The target was 6-carboxy-5,6,7,8-tetrahydropterin synthase, a bacterial enzyme.

Target sequence: MYKLSALQNFSSAHYLNDYNGDCARLHGHNWKVLVEVSAAKLDASGMAVDFKDLNEIAWKVIGKFDHQVINEIEPFKTINPTAENLARYFYEEIKNYLPDNVKMGKIGLWETEKYLVEYCEL

Starting minibinder sequence: RDYILEFDSWEAFFDFAEAVQDRLIARGYTDEQANRVFRALFYAFRDNDGRSLSDSEIRAALRQV

Backbone model:
Amino acid sequence: MYKLSALQNFSSAHYLNDYNGDCARLHGHNWKVLVEVSAAKLDASGMAVDFKDLNEIAWKVIGKFDHQVINEIEPFKTINPTAENLARYFYEEIKNYLPDNVKMGKIGLWETEKYLVEYCEL
Amino acid sequence: RDYILEFDSWEAFFDFAEAVQDRLIARGYTDEQANRVFRALFYAFRDNDGRSLSDSEIRAALRQV
């Protein structure tokens, strides 16, 4: 079993609904995303997946939020854009674009440089 | 003349825009009013390719309270 990871960054603003205090105000983050996938087999050239392709797949999903107010983009017009909900959204959407020989592993999401949310299936 | 404020990064812009919000809150404006100003600054900064804001753009954002 091979595990492969790509890192992506995006800059965006968000606020959280239904919370009192500072969380209801817009603020911005430089988000970092770890996209981990796995494969059991290598292709004829000895690769599990081309990292260029993995990056393109990841950015197709993640890049929608770059330089945006996240609350103004579906599904986050109605779902609170918490780090947990973003990580799950990235996981489920990226999973749909992976080639058949590659399985989704996990998403890691840093809202700040110090704190990480991970999302995976059991 | 219209002074141009340049930012080294999106992080520097976020710090600036949040400081503007803090000053509005200190003056008794609501979170909703501070959010309108932040949003206006954000879109102006993005429209300037993530590089700068003019004094005119800042004043226009402040009028959104």

All structures and binding outcomes here came from computation, and none was measured.

The first design carried the binder mutations E18V, N35S and F42I. Glu18 had touched the target's His27 and hydrogen-bonded to its Gly28 backbone, Asn35 had bonded to its Ala24 and Leu26 backbone, and Phe42 had packed against its Ala13, His67, Gln68 and Val69. Applied to the starting binder, the mutations were predicted to disfavor binding strongly. No reliable complex emerged. Lost backbone hydrogen bonds were a plausible cause, though no single mutation could be blamed.

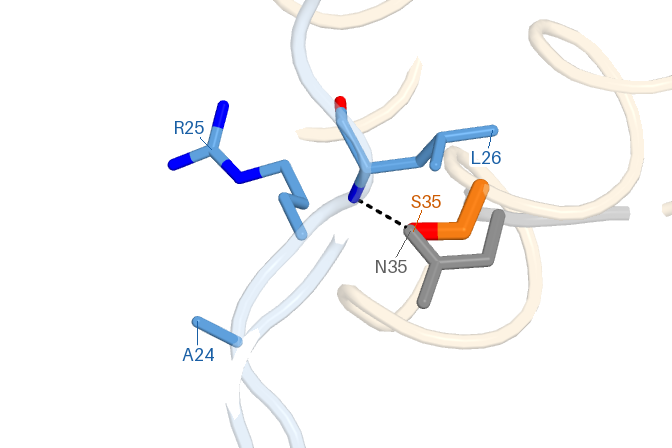
N35S near the target's Ala24, Arg25 and Leu26, with the old side chain gray, the new one orange and target residues blue. Dashes in these pictures mark polar contacts in a single prediction; the text goes by what most predictions agree on, which may be fewer bonds.

The second design combined Q21T, I25V and E32L. In the binder's first helix, Gln21 had bonded to the target's Leu26 backbone and Ile25 had rested on its Arg25; Glu32, in the second helix, had no lasting contact. The variant's predicted grip was tighter than before, and it became the running best. Thr21 hydrogen-bonded to the target's Arg25 and Val25 still packed against it. The binder's Glu18 gained a bond to His27, while its Asp31 lost a salt bridge to Arg25. Shorter side chains may have accommodated that arginine better, but their effects were not separated.

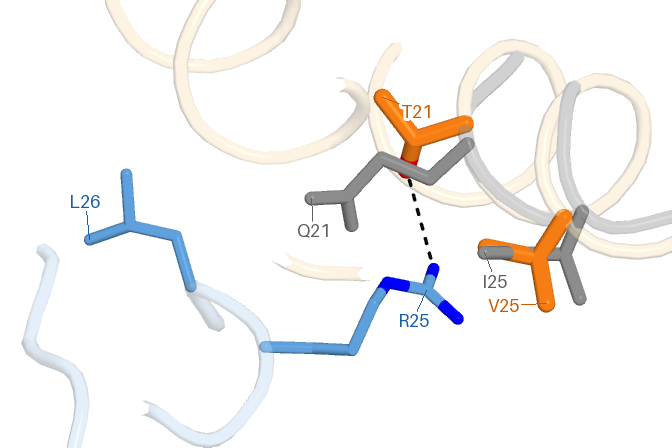
Q21T and I25V beside the target's Arg25 and Leu26.

Next came R46L. The binder's Arg46 had lain against the target's His67 and hydrogen-bonded to the His67 backbone and to Gln68. Grafting R46L onto the running best loosened its modelled grip, and it was dropped. Leucine kept the packing but could form neither bond, which suggested that arginine's polar tip mattered here.

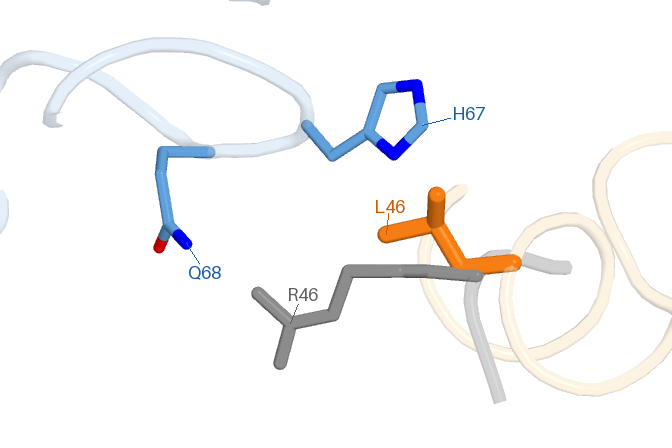
R46L beside the target's His67 and Gln68.

The fourth design paired F38L with F42W in the second helix. Phe38 had packed against the target's Ala13, Leu26 and His27, and Phe42 against its Ala13 and the stretch from His67 to Val69. Applied to the running best, the pair sharply disfavored predicted binding. The binder could not be placed with confidence. Shrinking one side chain while enlarging its neighbor may have spoiled the fit.

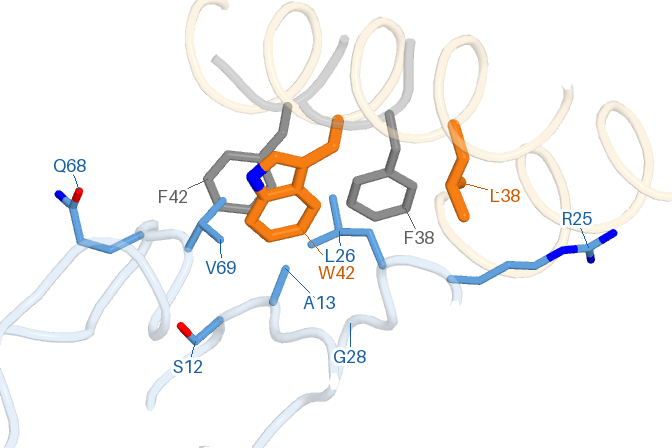
F42W and F38L near the target's Ala13, Leu26, Gln68 and Val69.

The fifth design brought F14Q, D31T and R39K. Phe14 had covered the target's Ser11, Ser12, Gly28 and His29, Asp31 had touched its Arg25, and Arg39 had met its Leu26 and formed a salt bridge with its Glu72. This variant's computed grip was far looser than before. Lys39 kept the salt bridge and Thr31 touched Ala24 and Arg25, but Gln14 reached only Gly28. Losing the ring's broad coverage of the target's strands was a likely contributor.

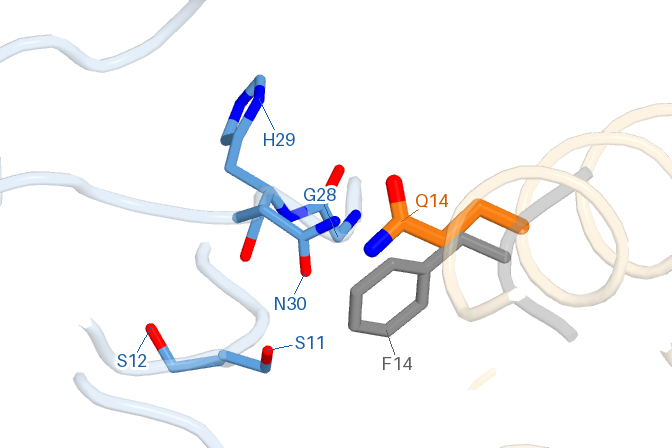
F14Q near the target's Ser11, Ser12, Gly28 and His29.

D22Y and N35V followed. Asp22 had formed a salt bridge with the target's Arg25, while Asn35 had bonded to the backbone on either side of that arginine. Grafting both onto the running best greatly loosened its predicted grip. No dependable binding arrangement was found. Tyrosine lacks the charge and valine lacks the amide, so the loop probably lost both kinds of anchor.

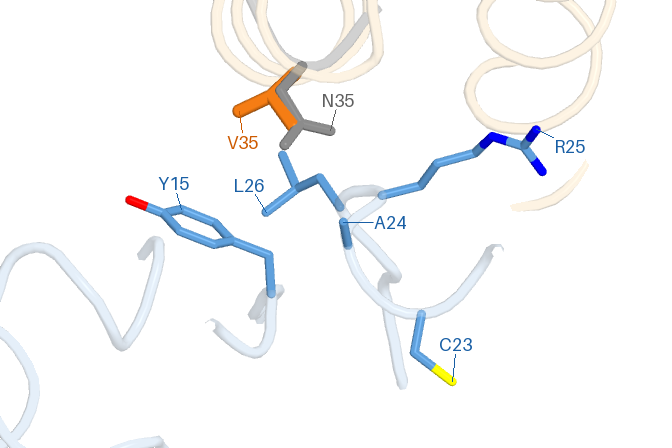
N35V beside the target's Ala24, Arg25 and Leu26.

The seventh design changed only D31N, where the binder's aspartate had packed against the target's Arg25. Applied to the running best, D31N was predicted to favor binding, and it was carried forward. Asn31 kept that packing and added a hydrogen bond to the target's Cys23 backbone. Further along the helix, the binder's Tyr43 gained a bond to the backbone of Val69. An amide can donate a hydrogen bond where a carboxylate cannot, which may explain the gain.

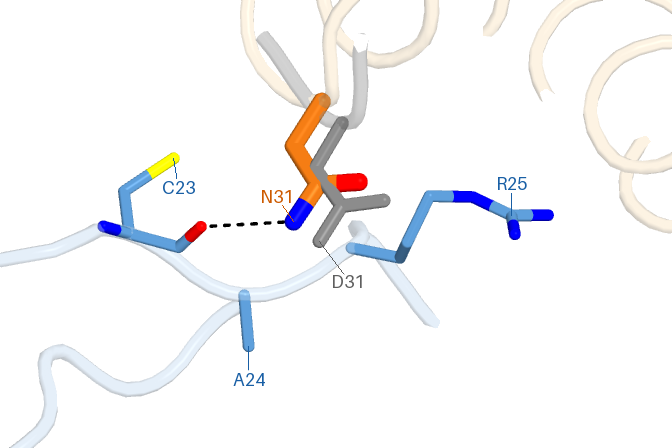
D31N beside the target's Cys23, Ala24 and Arg25.

The eighth design combined N31A, F38H and F42V. Asn31 had held the target's Cys23 and Arg25, and the two phenylalanines had together covered a patch including its Ala13, Leu26 and Val69. The variant's modelled grip was much looser than before. The binder shifted: Ala31 had no stable partner, His38 touched the target's His27 and bonded to its Gly28 backbone, and Val42 met only Leu26. Smaller side chains probably no longer held the helix in place.

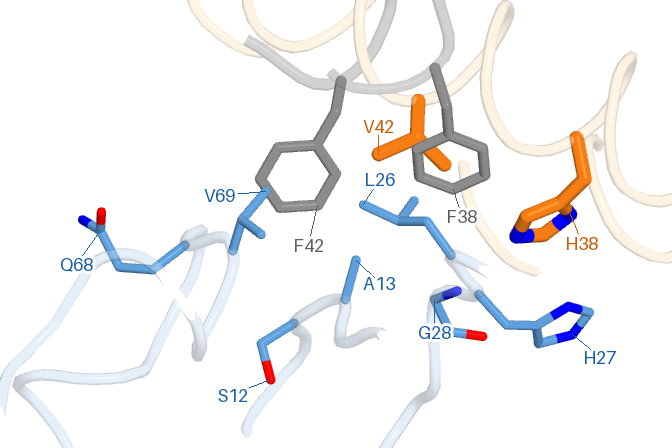
F42V and F38H near the target's Ala13, Leu26, His27 and Val69.

The ninth design was I4L, in a binder strand where isoleucine had made no lasting target contact. Grafting it onto the running best left the predicted grip essentially unchanged, and it was not kept. Leu4 also stayed clear of the target, so this conservative swap presumably had little to affect.

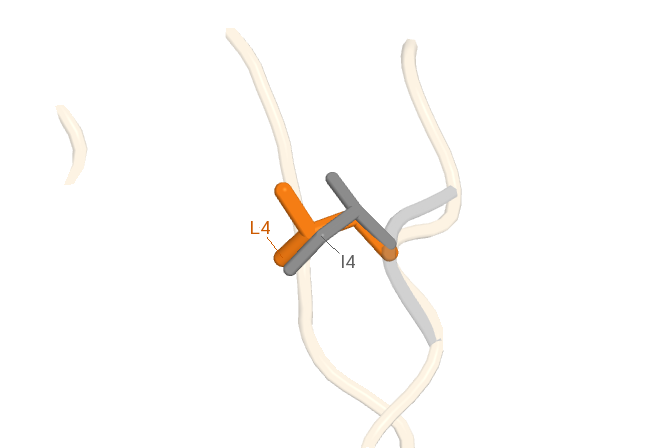
I4L, with no target residue close enough to draw.

W10N and N35W came next. Trp10 had packed against the target's Ser11 and His67, and Asn35 had gripped its Ala24 to Leu26 backbone. Applied to the running best, they were computed to disfavor binding heavily. No trustworthy complex resulted. Either removing a broad packing surface or forcing a large ring against the loop could have been responsible.

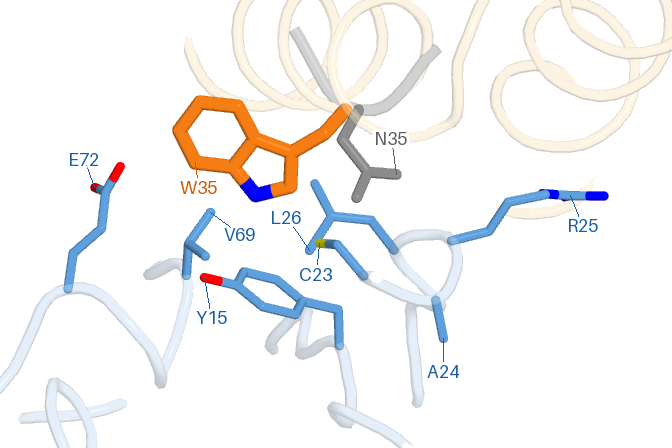
N35W near the target's Tyr15, Cys23, Ala24, Arg25 and Leu26.

The eleventh design paired E18I with D22F. Glu18 had hydrogen-bonded to the target's His27 and Gly28 backbone, and Asp22 had paired with its Arg25. The variant's expected grip was far looser than before. Ile18 merely packed on His27, and Phe22 only grazed Arg25. Hydrophobic contact apparently could not replace what the two acids had supplied.

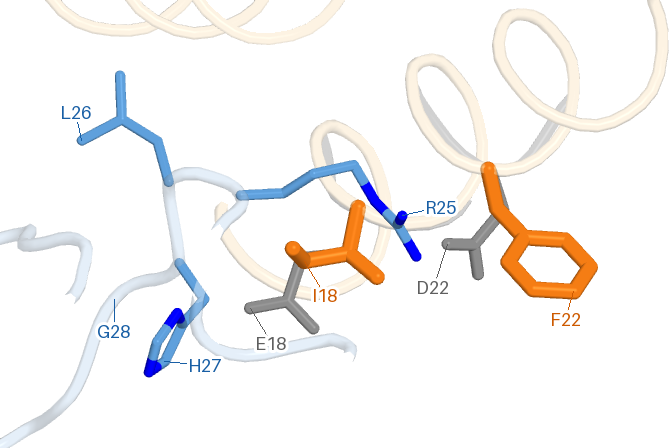
E18I and D22F beside the target's Arg25, Leu26, His27 and Gly28.

The twelfth design combined N35E and F42V. Asn35 had bonded to the target's Ala24 and Leu26 backbone, and Phe42 had spanned its Ser12, Ala13, His67, Gln68 and Val69. Grafting them onto the running best severely loosened its predicted grip. The binder's placement was too uncertain to interpret. Glutamate is longer than asparagine and cannot donate hydrogen bonds, so it may have mismatched the loop, though valine could also have contributed.

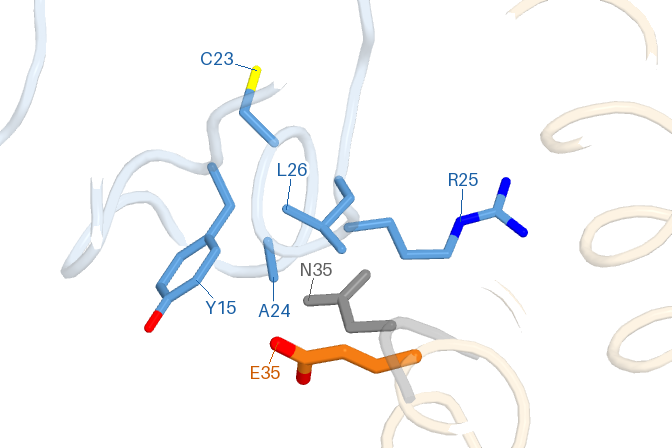
N35E beside the target's Cys23, Ala24, Arg25 and Leu26.

The next design carried V25I, F42Y and Y43V. Val25 had touched the target's Arg25, Phe42 its patch around Gln68, and Tyr43 had packed on its Val69 while bonding to that residue's backbone and to Glu72. Applied to the running best, the set strongly disfavored modelled binding. Ile25 kept its contact and Tyr42 added a bond to the target's Gln68 backbone, but Val43 lost touch with the target. Removing Tyr43's ring and hydroxyl seemed the likeliest cost.

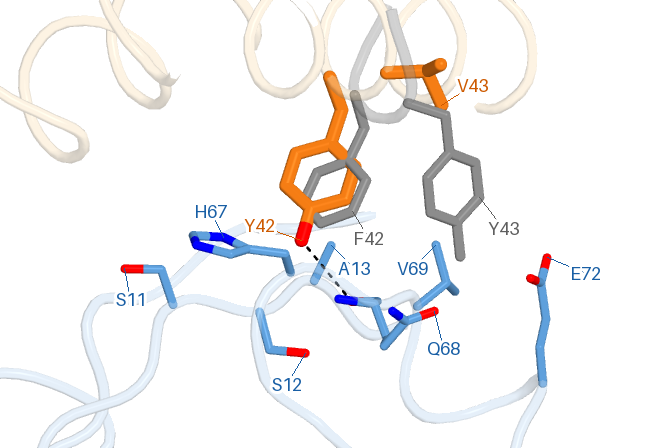
F42Y and Y43V near the target's His67, Gln68, Val69 and Glu72.

The fourteenth design brought E11Q, T21Y and N35V. Glu11 had only brushed the target's Asn30, Thr21 had bonded to its Arg25, and Asn35 to the neighboring backbone. The variant's predicted grip was much looser than before. It yielded no credible complex. As in the sixth design, valine could not make Asn35's hydrogen bonds, and a bulky Tyr21 may have added crowding.

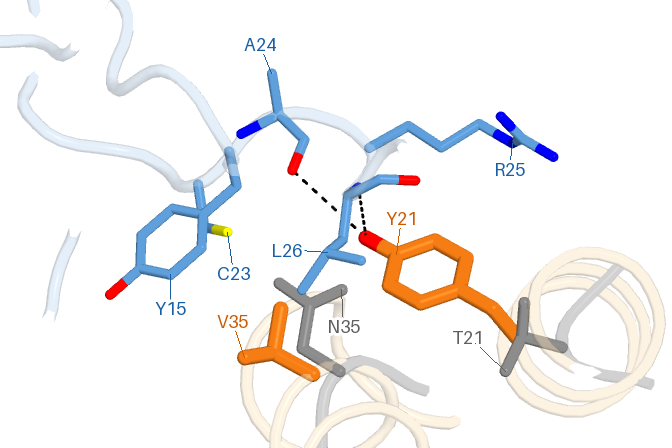
N35V and T21Y near the target's Ala24, Arg25 and Leu26.

F14H and F42M followed. Phe14 had rested on the target's Gly28 and His29, and Phe42 on the patch from its Ala13 across to Val69. Grafting the pair onto the running best loosened its computed grip greatly. His14 bonded to the target's Gly28 backbone but left His29, while Met42 retained Ala13, Gln68 and Val69. Together with F14Q, this hinted that position 14 preferred a nonpolar ring, although neither mutation was tested alone.

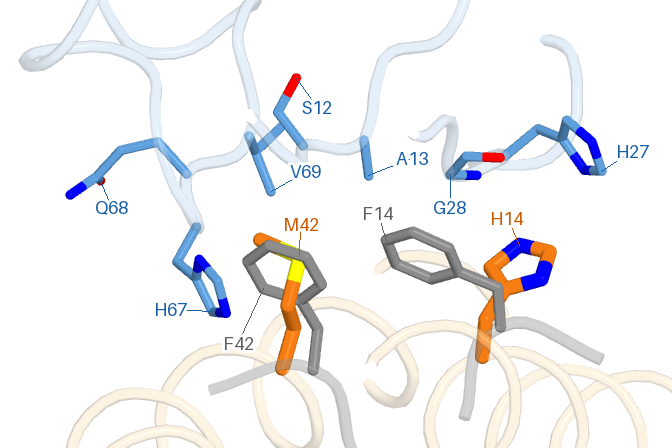
F42M and F14H near the target's Ala13, Gly28, Gln68 and Val69.

The sixteenth design combined I4E, N31D and F38Y. Ile4 had been away from the interface, Asn31 had bonded to the target's Cys23 backbone, and Phe38 had packed against its Ala13, Leu26 and His27. Applied to the running best, the set was roughly binding-neutral in prediction and was not adopted. Glu4 made no stable contact, and Asp31 lost the Cys23 bond. Tyr38 bonded to the target's Gly28 backbone while the binder's Glu18 let go of it, so gains and losses may have cancelled.

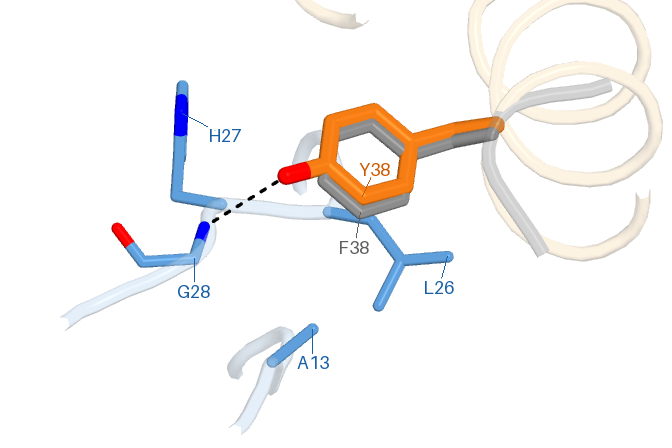
F38Y beside the target's Ala13, Leu26, His27 and Gly28.

V25E and N35F came next. Val25 had packed against the target's Arg25, and Asn35 had bonded to its Ala24 and Leu26 backbone. This variant's modelled grip was far looser than before. Glu25 formed a salt bridge with Arg25, and Phe35 packed against the target's Tyr15, Cys23 and Leu26. These additions apparently could not make up for the missing backbone bonds, including the one from the binder's Glu18 to Gly28.

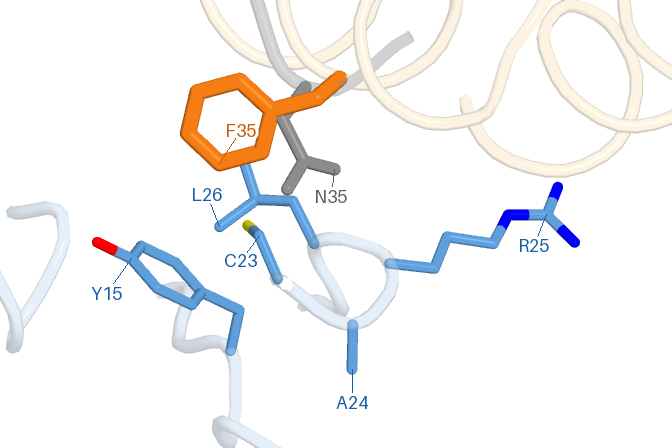
N35F near the target's Tyr15, Cys23 and Leu26.

The eighteenth design paired F42L with D55E. Phe42 had touched the target's Ser12, Ala13, His67, Gln68 and Val69, whereas Asp55, in the third helix, had no lasting contact. Grafting both onto the running best improved its predicted grip, and both were retained. Leu42 packed only against Gln68, and Glu55 stayed off the interface. The contacts did not explain the gain, and neither mutation could be credited alone.

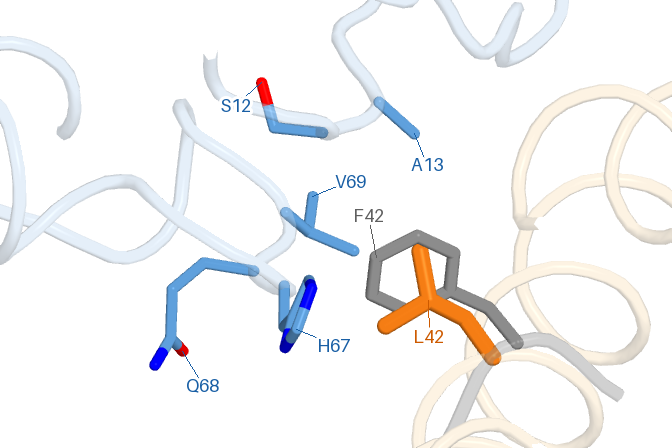
F42L near the target's Ala13, His67, Gln68 and Val69.

The nineteenth design carried E18K, F38Y and L42I. Glu18 had bonded to the target's His27 and Gly28 backbone, Phe38 had packed against its Ala13 and Leu26, and Leu42 against its Gln68. Applied to the running best, they were predicted to disfavor binding. Tyr38 bonded to the Gly28 backbone, but Lys18 only skimmed Arg25 and Ile42 made only glancing contacts. Replacing an acid with a positive charge near the target's arginine may have contributed.

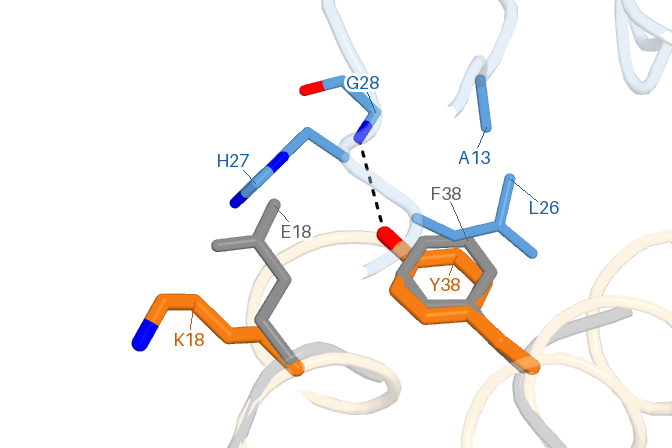
F38Y and E18K near the target's Ala13, Leu26, His27 and Gly28.

The best design overall was the eighteenth, which carried Q21T, I25V, D31N, E32L, F42L and D55E. Its modelled interface was confident, and its predicted binding was far better than the starting binder's.

Best sequence: RDYILEFDSWEAFFDFAEAVTDRLVARGYTNLQANRVFRALLYAFRDNDGRSLSESEIRAALRQV

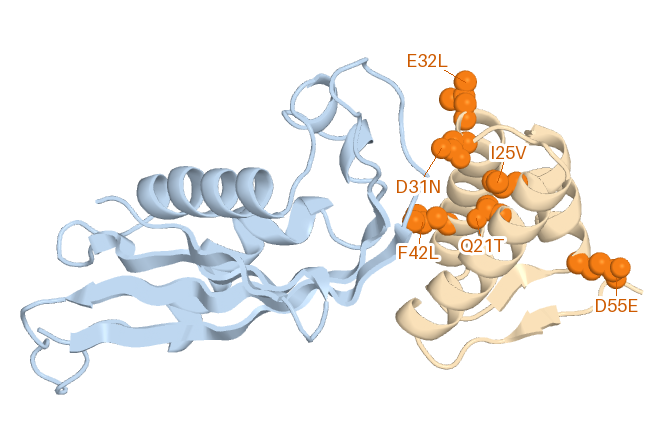
The whole final complex, with the target pale blue, the binder pale orange and side chains that differ from the start as orange spheres.

For this target, the predictions favored precise polar contacts along the stretch from Cys23 to Gly28. On the binder, that meant asparagine at 31 and 35 to bond with the backbone, glutamate at 18 for His27 and Gly28, and aspartate at 22 for Arg25, flanked by the compact Thr21 and Val25. They also favored aromatic packing from the binder's Trp10, Phe14 and Phe38, with tyrosine apparently tolerated at 38. Against the target's His67 to Glu72 region, they favored a positive charge at 39, leucine or phenylalanine at 42, tyrosine at 43 and arginine at 46.

The changes to avoid were replacing Asn35, making 18, 22 or 46 hydrophobic, putting a polar residue at 14, and shrinking 10 or 43. Most of these were tried only in combination, so the clearest single-position lessons were the predicted preferences for Asn31 and Arg46.